Interviewer: The target is a cyanovirin-N domain-containing protein from Scleroderma citrinum Foug A: MHLFSTSVSLILAALSTLAANLAFTGGCQYTSLSGSVLYATCQRTDGSNVSTSIDLNQCVANTNGNLFCSQNGNYSATCSGCGLSANAGYLVCTCNDYNQAGQSASIELDQCLTNSDGNLTC

The starting binder is a nanobody: QVQLQESGGGLVQPGGSLRLSCIASGRTSSLNNMGWFRQVPGKERTFVSGIRLSSGRTYYVNSVKGRFTISRDRAKNTVYLQMNSLKPEDTAVYYCAALNLALAELYWGQGTQVTVSS

This is the structural model for those sequences.
């Protein structure tokens, strides 16, 4: 399922300098989700932009059908149907609660992730 | 389509303050970022400050950090730029901008003049 990430990456590469400045200055723009791996373009401290990724299992957990920021939370073991919101700001999934019933869940990615010199970290 | 309308520019003495406003209308739900650019006649438009609409995370160029603050009112689809400790080199036309990343579209307002002089 690589079509999402390829299309978004091409659009980001075609942005004007002004659009890129608005999109990336000092931070990251999230572009696609493949499985649990989040792809993004981030600005390094020297002002250059770099494509990067992070496995959100390192950063997000499901507790009782709700998503939280948590080191090595392994959310994808109990969540399915995951994707990015239309503005790419949220991870959106169906996650099992304690009764194994699926609940709609989302989390704002900026709450969990930090740009460390062009690399996503949590 | 997205329409942007700026207000709040004017003439101010060095050390003074102004607050710029930008109201967005139209298809605003798919916008990723909004922000401010400025342009001095004969020079390129340059980035000043931005805000990610999903999280409220803010960004600034170094020359305005500590003096300018970008903020938003989600209910009014409005972004603000509070400009404090203004210097003559801040004199420019300030443009509001909004980005729809999926369509690679950057929308602009008409601009508002800020003049800092004694």
């Amino acid at each position: 399922m690589h079509l999402f990430s390829t299309s978004v990456s091409l659009i980001l590469a075609a942005l004007s300098t002004l659009a890129a400045n608005l999109a990336f200055t000092g931070g990251c723009q999230y572009t696609s989700l493949s499985g649990s791996v989040l792809y993004a373009t981030c600005q390094r401290t020297d002002g250059s932009n770099v494509s990067t990724s992070i496995d959100l299992n390192q950063c997000v957990a499901n507790t009782n059908g709700n998503l939280f920021c948590s080191q090595n939370g392994n959310y994808s073991a109990t969540c399915s149907g995951c994707g990015l919101s239309a503005n790419a700001g949220y991870l959106v999934c169906t996650c099992n609660d304690y009764n194994q019933a699926g609940q709609s869940a989302s989390i704002e990615l900026d709450q969990c992730l930090t740009n460390s010199d062009g690399n996503l970290t949590c | 389509q997205v329409q942007l309308q700026e207000s709040g520019g004017g003439l101010v003495q060095p050390g003074g303050s102004l607050r710029l406003s930008c109201i967005a209308s139209g298809r605003t739900s798919s916008l990723n970022n909004m922000g401010w650019f400025r342009q001095v006649p004969g020079k390129e438009r340059t980035f000043v400050s931005g805000i990610r609409l999903s999280s409220g995370r803010t960004y600034y160029v170094n020359s305005v950090k500590g003096r300018f603050t970008i903020s938003r009112d989600r209910a009014k689809n409005t972004v603000y730029l509070q400009m404090n400790s203004l210097k003559p080199e801040d004199t420019a036309v300030y443009y509001c901008a909004a980005l729809n990343l999926a369509l690679a579209e950057l929308y602009w307002g008409q601009g508002t003049q800020v003049t800092v002089s004694s």

With each chain numbered sequentially rather than by an antibody scheme, how does it sit?

Designer: All structures and binding effects here are computed, not measured. The binder's framework residues Phe37, Phe47 and Trp108, with CDR3 leucines 99, 101 and 106, cover a hydrophobic, helical target stretch from Leu12 to Ala23. In CDR1, Asn33 hydrogen-bonds to target Leu22's backbone. In CDR2, Arg52, Ser55 and Arg57 gather around target Asp110.

Interviewer: Is histidine in place of Arg57 predicted to strengthen binding?

Designer: No, it appears comparable, so the start remains the incumbent. Arginine hydrogen-bonds to the target backbone at Asp110 and Leu113, whereas the shorter histidine makes no lasting contact. A new bond from binder Tyr59 to target Leu22's backbone may compensate.

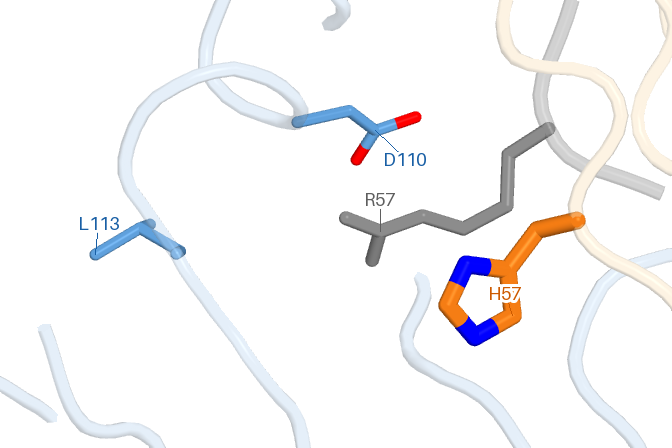
Histidine (orange) in place of Arg57 (gray), with target Asp110 and Leu113 (blue). Only one of the repeated predictions is pictured each time, with dashes for its possible hydrogen bonds; only those that persist from model to model count as bonds in the text.

Interviewer: What happens to affinity with valine in place of Ala97, in CDR3?

Designer: Predicted affinity falls. Alanine grazes target Leu22, and the valine design cannot be placed reliably, so contacts don't explain the loss.

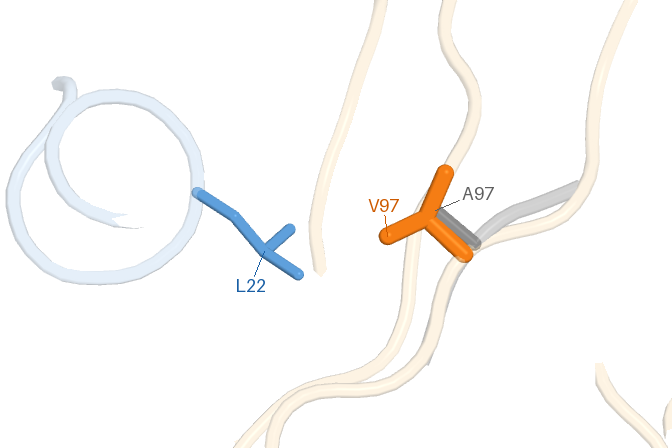
Valine in place of Ala97, with target Leu22.

Interviewer: Is a design with methionine in place of Ser30, lysine in place of Arg52, serine in place of Tyr59 and valine in place of Ala104 the better binder?

Designer: Yes, predicted far better, and it becomes the incumbent. Lys52 keeps arginine's salt bridge to target Asp110 and bond to the Cys28 backbone, while adding contact with Thr25. Ser59 touches only target Thr25, where tyrosine also covered Gly26 and Gly27. Val104 rests against target Ile11 and Leu15, which alanine only grazed, and Met30 newly brushes target Ala86 and Asn87. Binder Asn32 and Asn33 gain hydrogen bonds to target Gln29. Removing tyrosine's bulk may let the loops settle, but no substitution can be credited alone.

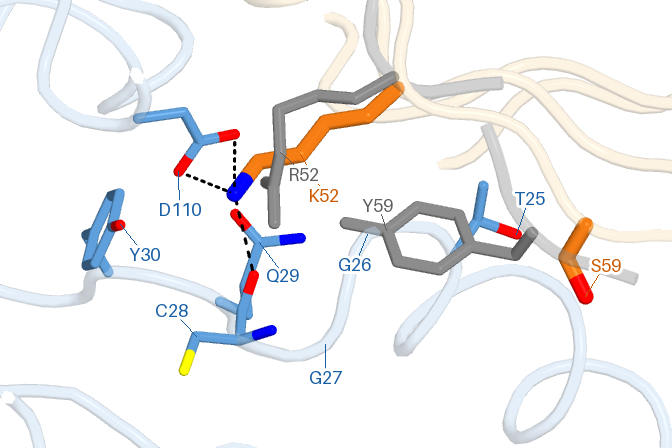
Lysine in place of Arg52 and serine in place of Tyr59, with target Thr25 through Tyr30 and Asp110.

Interviewer: What is expected from tryptophan in place of Leu31, lysine in place of Gly50, proline in place of Ser54 and leucine in place of Ala97?

Designer: Binding is predicted to be severely impaired, with no dependable placement. The original residues all touch the target lightly, Gly50 and Ala97 beside target Leu22. Added bulk could crowd that area, and proline could distort CDR2, but the effects are inseparable.

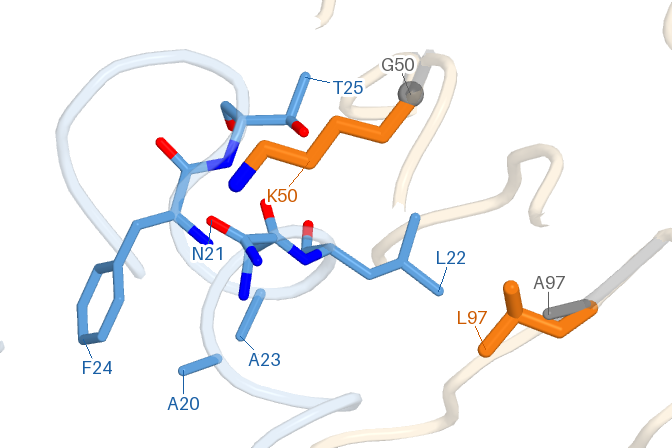
Lysine in place of Gly50 and leucine in place of Ala97, overlaid on the earlier pose, with target Ala20 through Thr25.

Interviewer: Plainly, does threonine in place of Leu31 help or harm?

Designer: It harms predicted binding greatly, leaving the pose uncertain. Leu31 only brushes target Asn87, so contacts explain little. Perhaps its hydrophobic side chain supports CDR1's shape.

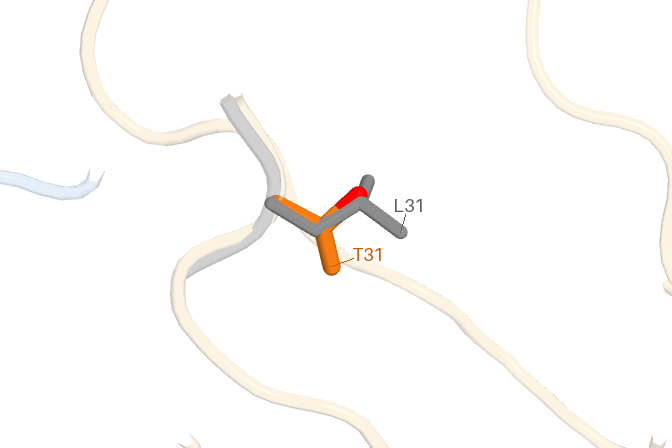
Threonine in place of Leu31, overlaid on the earlier pose, with no target residue close enough to draw.

Interviewer: Is leucine in place of Asn33 predicted to bind more strongly?

Designer: No, it appears to bind far more weakly, without a settled pose. Asparagine hydrogen-bonds to target Gln29 and the Leu22 backbone. Leucine's similarly sized side chain cannot, which probably explains the loss.

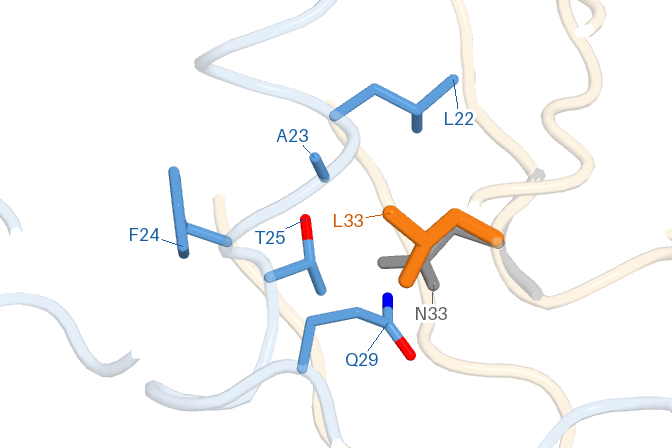
Leucine in place of Asn33, overlaid on the earlier pose, with target Leu22 through Thr25 and Gln29.

Interviewer: How does affinity respond to phenylalanine in place of Ala97?

Designer: Predicted affinity falls steeply, and no reliable arrangement emerges. Alanine's methyl just reaches target Leu22, and an aromatic ring may overfill that space.

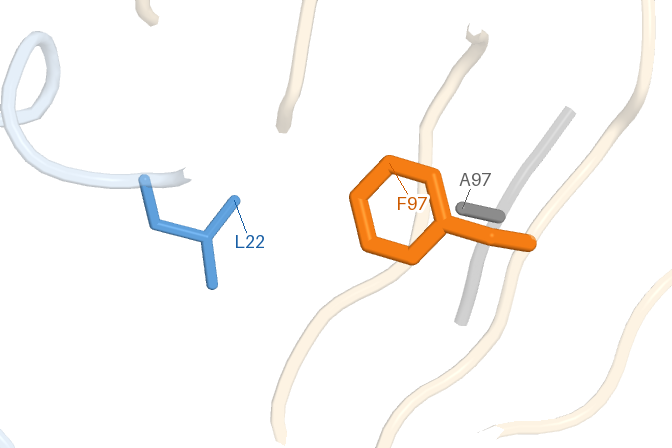
Phenylalanine in place of Ala97, with target Leu22.

Interviewer: Does valine in place of Ala97 make a better binder of the current incumbent?

Designer: Yes, predicted far better, and this is the new incumbent. Valine turns a glancing touch into hydrophobic packing against target Leu22, and binder Ser59 gains a hydrogen bond to target Thr25. The same substitution hurt the starting design, so the four substitutions adopted since may create a fit that accepts a little more bulk, though not a ring.

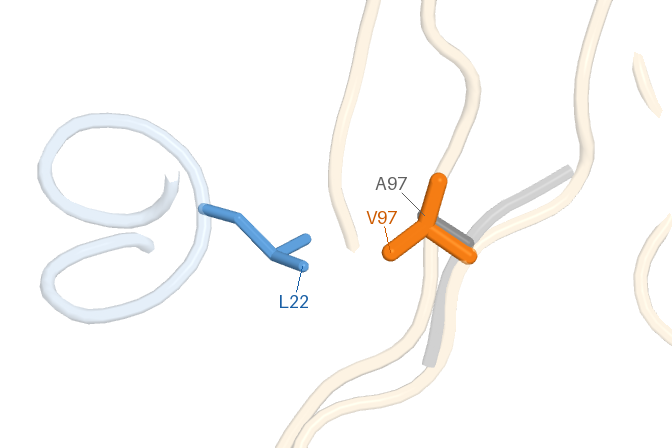
Valine in place of Ala97, with target Leu22.

Interviewer: Give the expected outcome for threonine in place of Ser54, lysine in place of Arg57, asparagine in place of Ser59 and methionine in place of Leu101.

Designer: Binding is expected to be greatly impaired. Thr54 adds contact with target Asn87 and Tyr90, and Met101 with target Leu12. However, Lys57 loses arginine's bonds to the target backbone at Gly26 and Asp110, and Asn59 loses serine's bond to target Thr25. The extra packing apparently cannot repay those losses.

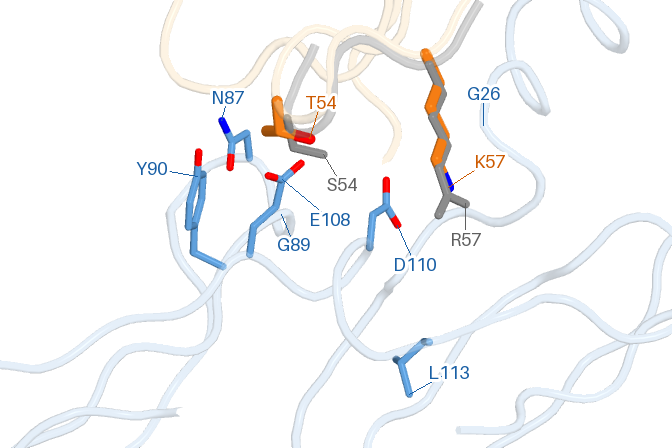
Lysine in place of Arg57 and threonine in place of Ser54, with target Gly26, Asn87, Gly89, Tyr90 and Asp110.

Interviewer: Does glutamine in place of Asn33 help or harm?

Designer: It harms modelled binding badly, with no trustworthy pose. Asn33 now bonds to target Gln29 and the backbones of Leu22 and Thr25. Glutamine keeps the amide but adds a carbon. Taken with leucine's result, this suggests both polarity and reach matter.

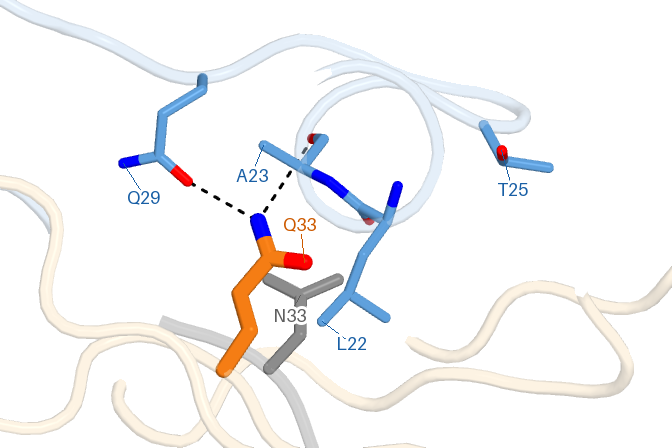
Glutamine in place of Asn33, with target Leu22, Ala23, Thr25 and Gln29.

Interviewer: Is binding predicted to be stronger with arginine in place of Ser54?

Designer: No, it appears much weaker, and placement is uncertain. Serine lies against Gly89 in a target loop, where a long, charged side chain may not fit.

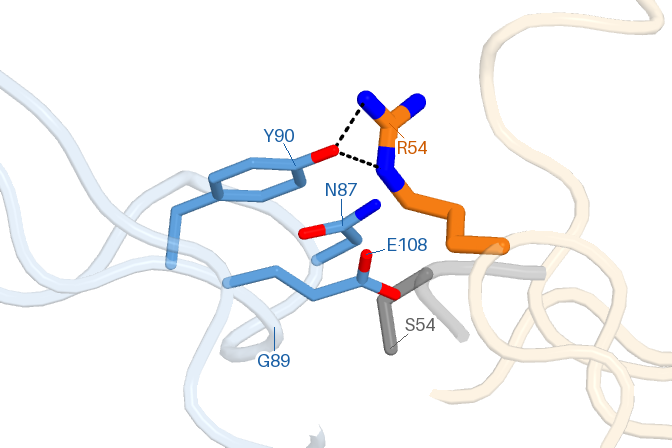
Arginine in place of Ser54, with target Asn87, Gly89, Tyr90 and Glu108.

Interviewer: What happens to affinity with isoleucine in place of Leu31, leucine in place of Thr58, isoleucine in place of Ser59 and proline in place of Val104?

Designer: Computed affinity drops sharply, and the binder shifts. Ile59 trades serine's bond to target Thr25 for contact with Phe24. Pro104 loses valine's current contact with target Leu12, and binder positions 31 and 58 lose their faint touches. Binder Asn32 and Asn33 also lose hydrogen bonds, so the disruption seems to spread.

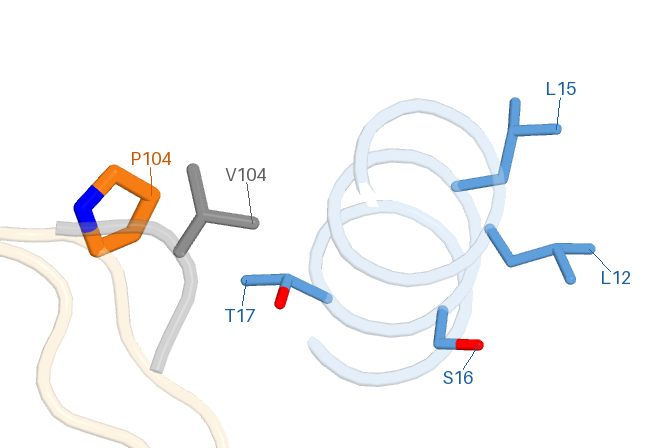
Proline in place of Val104, with target Leu12, Leu15, Ser16 and Thr17.

Interviewer: Is the binder better with serine in place of Met30, threonine in place of Asn32, tyrosine in place of Ser54 and aspartate in place of Asn100?

Designer: No, predicted far worse, with the pose unresolved. Met30 and Asn100 make little or no contact. Likelier causes are losing Asn32's bonds to target Gln29 and the Asn87 backbone, or forcing tyrosine against target Gly89.

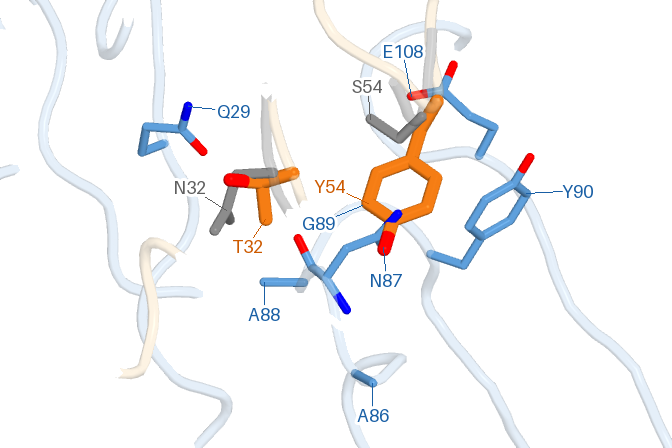
Tyrosine in place of Ser54 and threonine in place of Asn32, overlaid on the earlier pose, with target Gln29, Ala86 through Tyr90 and Glu108.

Interviewer: What is the expected outcome of aspartate in place of Leu106?

Designer: Heavily impaired binding is predicted, with no reliable placement. Leucine only skims target Ala19 and Leu22, but burying a charge beside those nonpolar residues is probably costly.

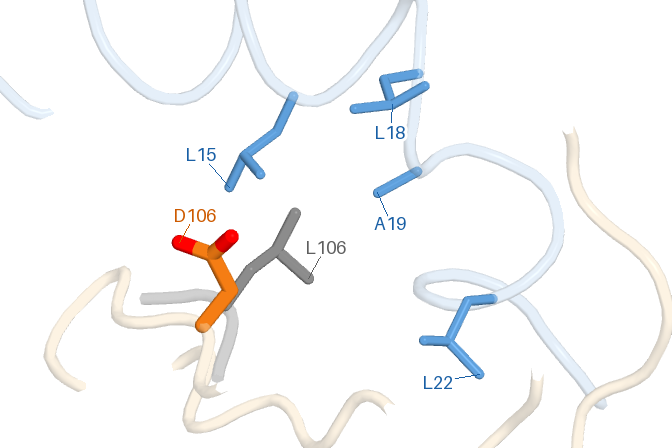
Aspartate in place of Leu106, with target Leu15, Leu18, Ala19 and Leu22.

Interviewer: Take threonine in place of Ser29, glycine in place of both Ser54 and Ser55, and lysine in place of Arg57. Help or harm?

Designer: They harm predicted binding greatly. Thr29 brushes target Ala86 and Asn87 as serine did, but Gly54 loosens contact with target Gly89, and Gly55 and Lys57 lose the hydrogen bonds to target Asp110. The binder moves, giving up its bonds to target Gln29. The glycines may also make CDR2 too flexible.

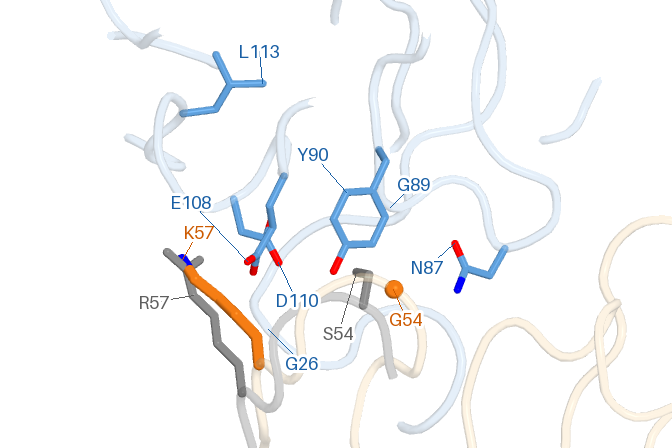
Lysine in place of Arg57 and glycine in place of Ser54, with target Gly26, Gly89, Tyr90 and Asp110.

Interviewer: Is alanine in place of Ser55 predicted to tighten binding?

Designer: No, it appears far weaker, without a convincing pose. Alanine removes only the hydroxyl, suggesting that serine's hydrogen bond to target Asp110 is important.

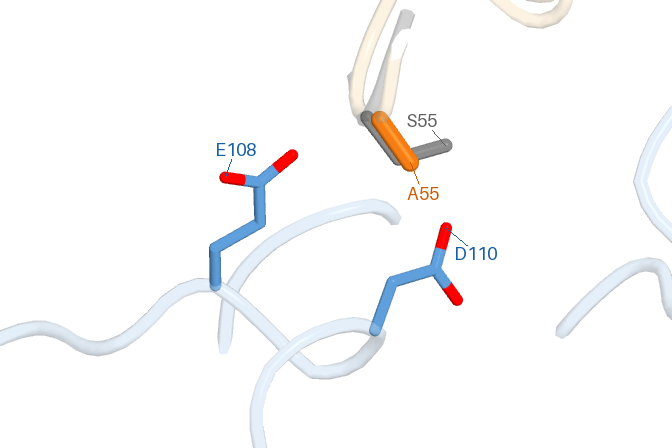
Alanine in place of Ser55, with target Glu108 and Asp110.

Interviewer: Where does affinity go with serine in place of Asn32, leucine in place of Ile51, glycine in place of Ser54 and isoleucine in place of Ser59?

Designer: Predicted affinity falls a long way, and the arrangement is uncertain. Ile51 only grazes target Thr25. Disturbing Asn32's bonds to target Gln29 and Asn87, Ser54's fit against target Gly89, or Ser59's bond to target Thr25 could each contribute.

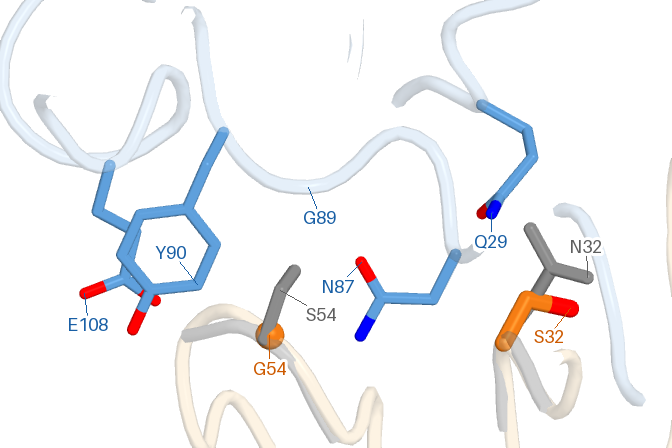
Glycine in place of Ser54 and serine in place of Asn32, with target Gln29, Asn87, Gly89, Tyr90 and Glu108.

Interviewer: Which design is best overall?

Designer: The one carrying Met30, Lys52, Ser59, Val97 and Val104, predicted to bind far better than the start, with a confidently modelled interface: QVQLQESGGGLVQPGGSLRLSCIASGRTSMLNNMGWFRQVPGKERTFVSGIKLSSGRTSYVNSVKGRFTISRDRAKNTVYLQMNSLKPEDTAVYYCVALNLALVELYWGQGTQVTVSS

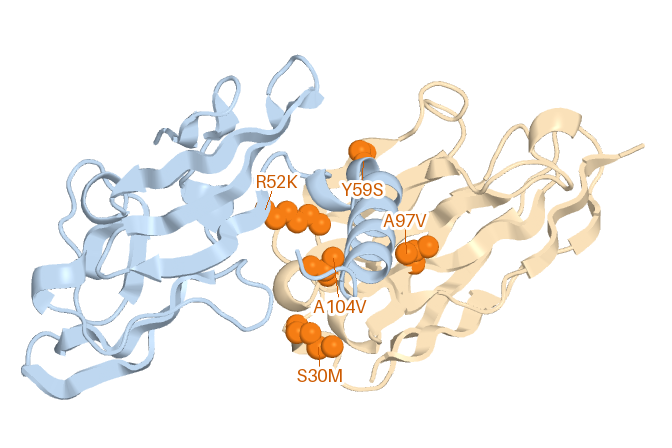
The whole complex, with the target pale blue, the binder pale orange and side chains differing from the start as orange spheres.

Interviewer: What does this target want from a binder?

Designer: The predictions favor hydrophobic cover for target Leu12, Leu18, Leu22 and Ala23, supplied by binder Phe37, Phe47, Val97, Leu99, Val104 and Trp108. Valine's benefit at 97 depends on the accompanying substitutions.

They also favor precise polar contacts: binder Asn32 and Asn33 at target Gln29 and the target backbone, and binder Lys52, Ser55 and Arg57 around target Asp110. Small serines at binder positions 54 and 59 suit target Gly89 and Thr25, though the evidence for Ser59, like that for Asn32 and Lys52, comes from combined substitutions.

On the binder, they argue against changing Asn33's length or polarity, removing Ser55's hydroxyl, putting large side chains at 54 or 97, making Leu31 polar, or placing a negative charge at 106.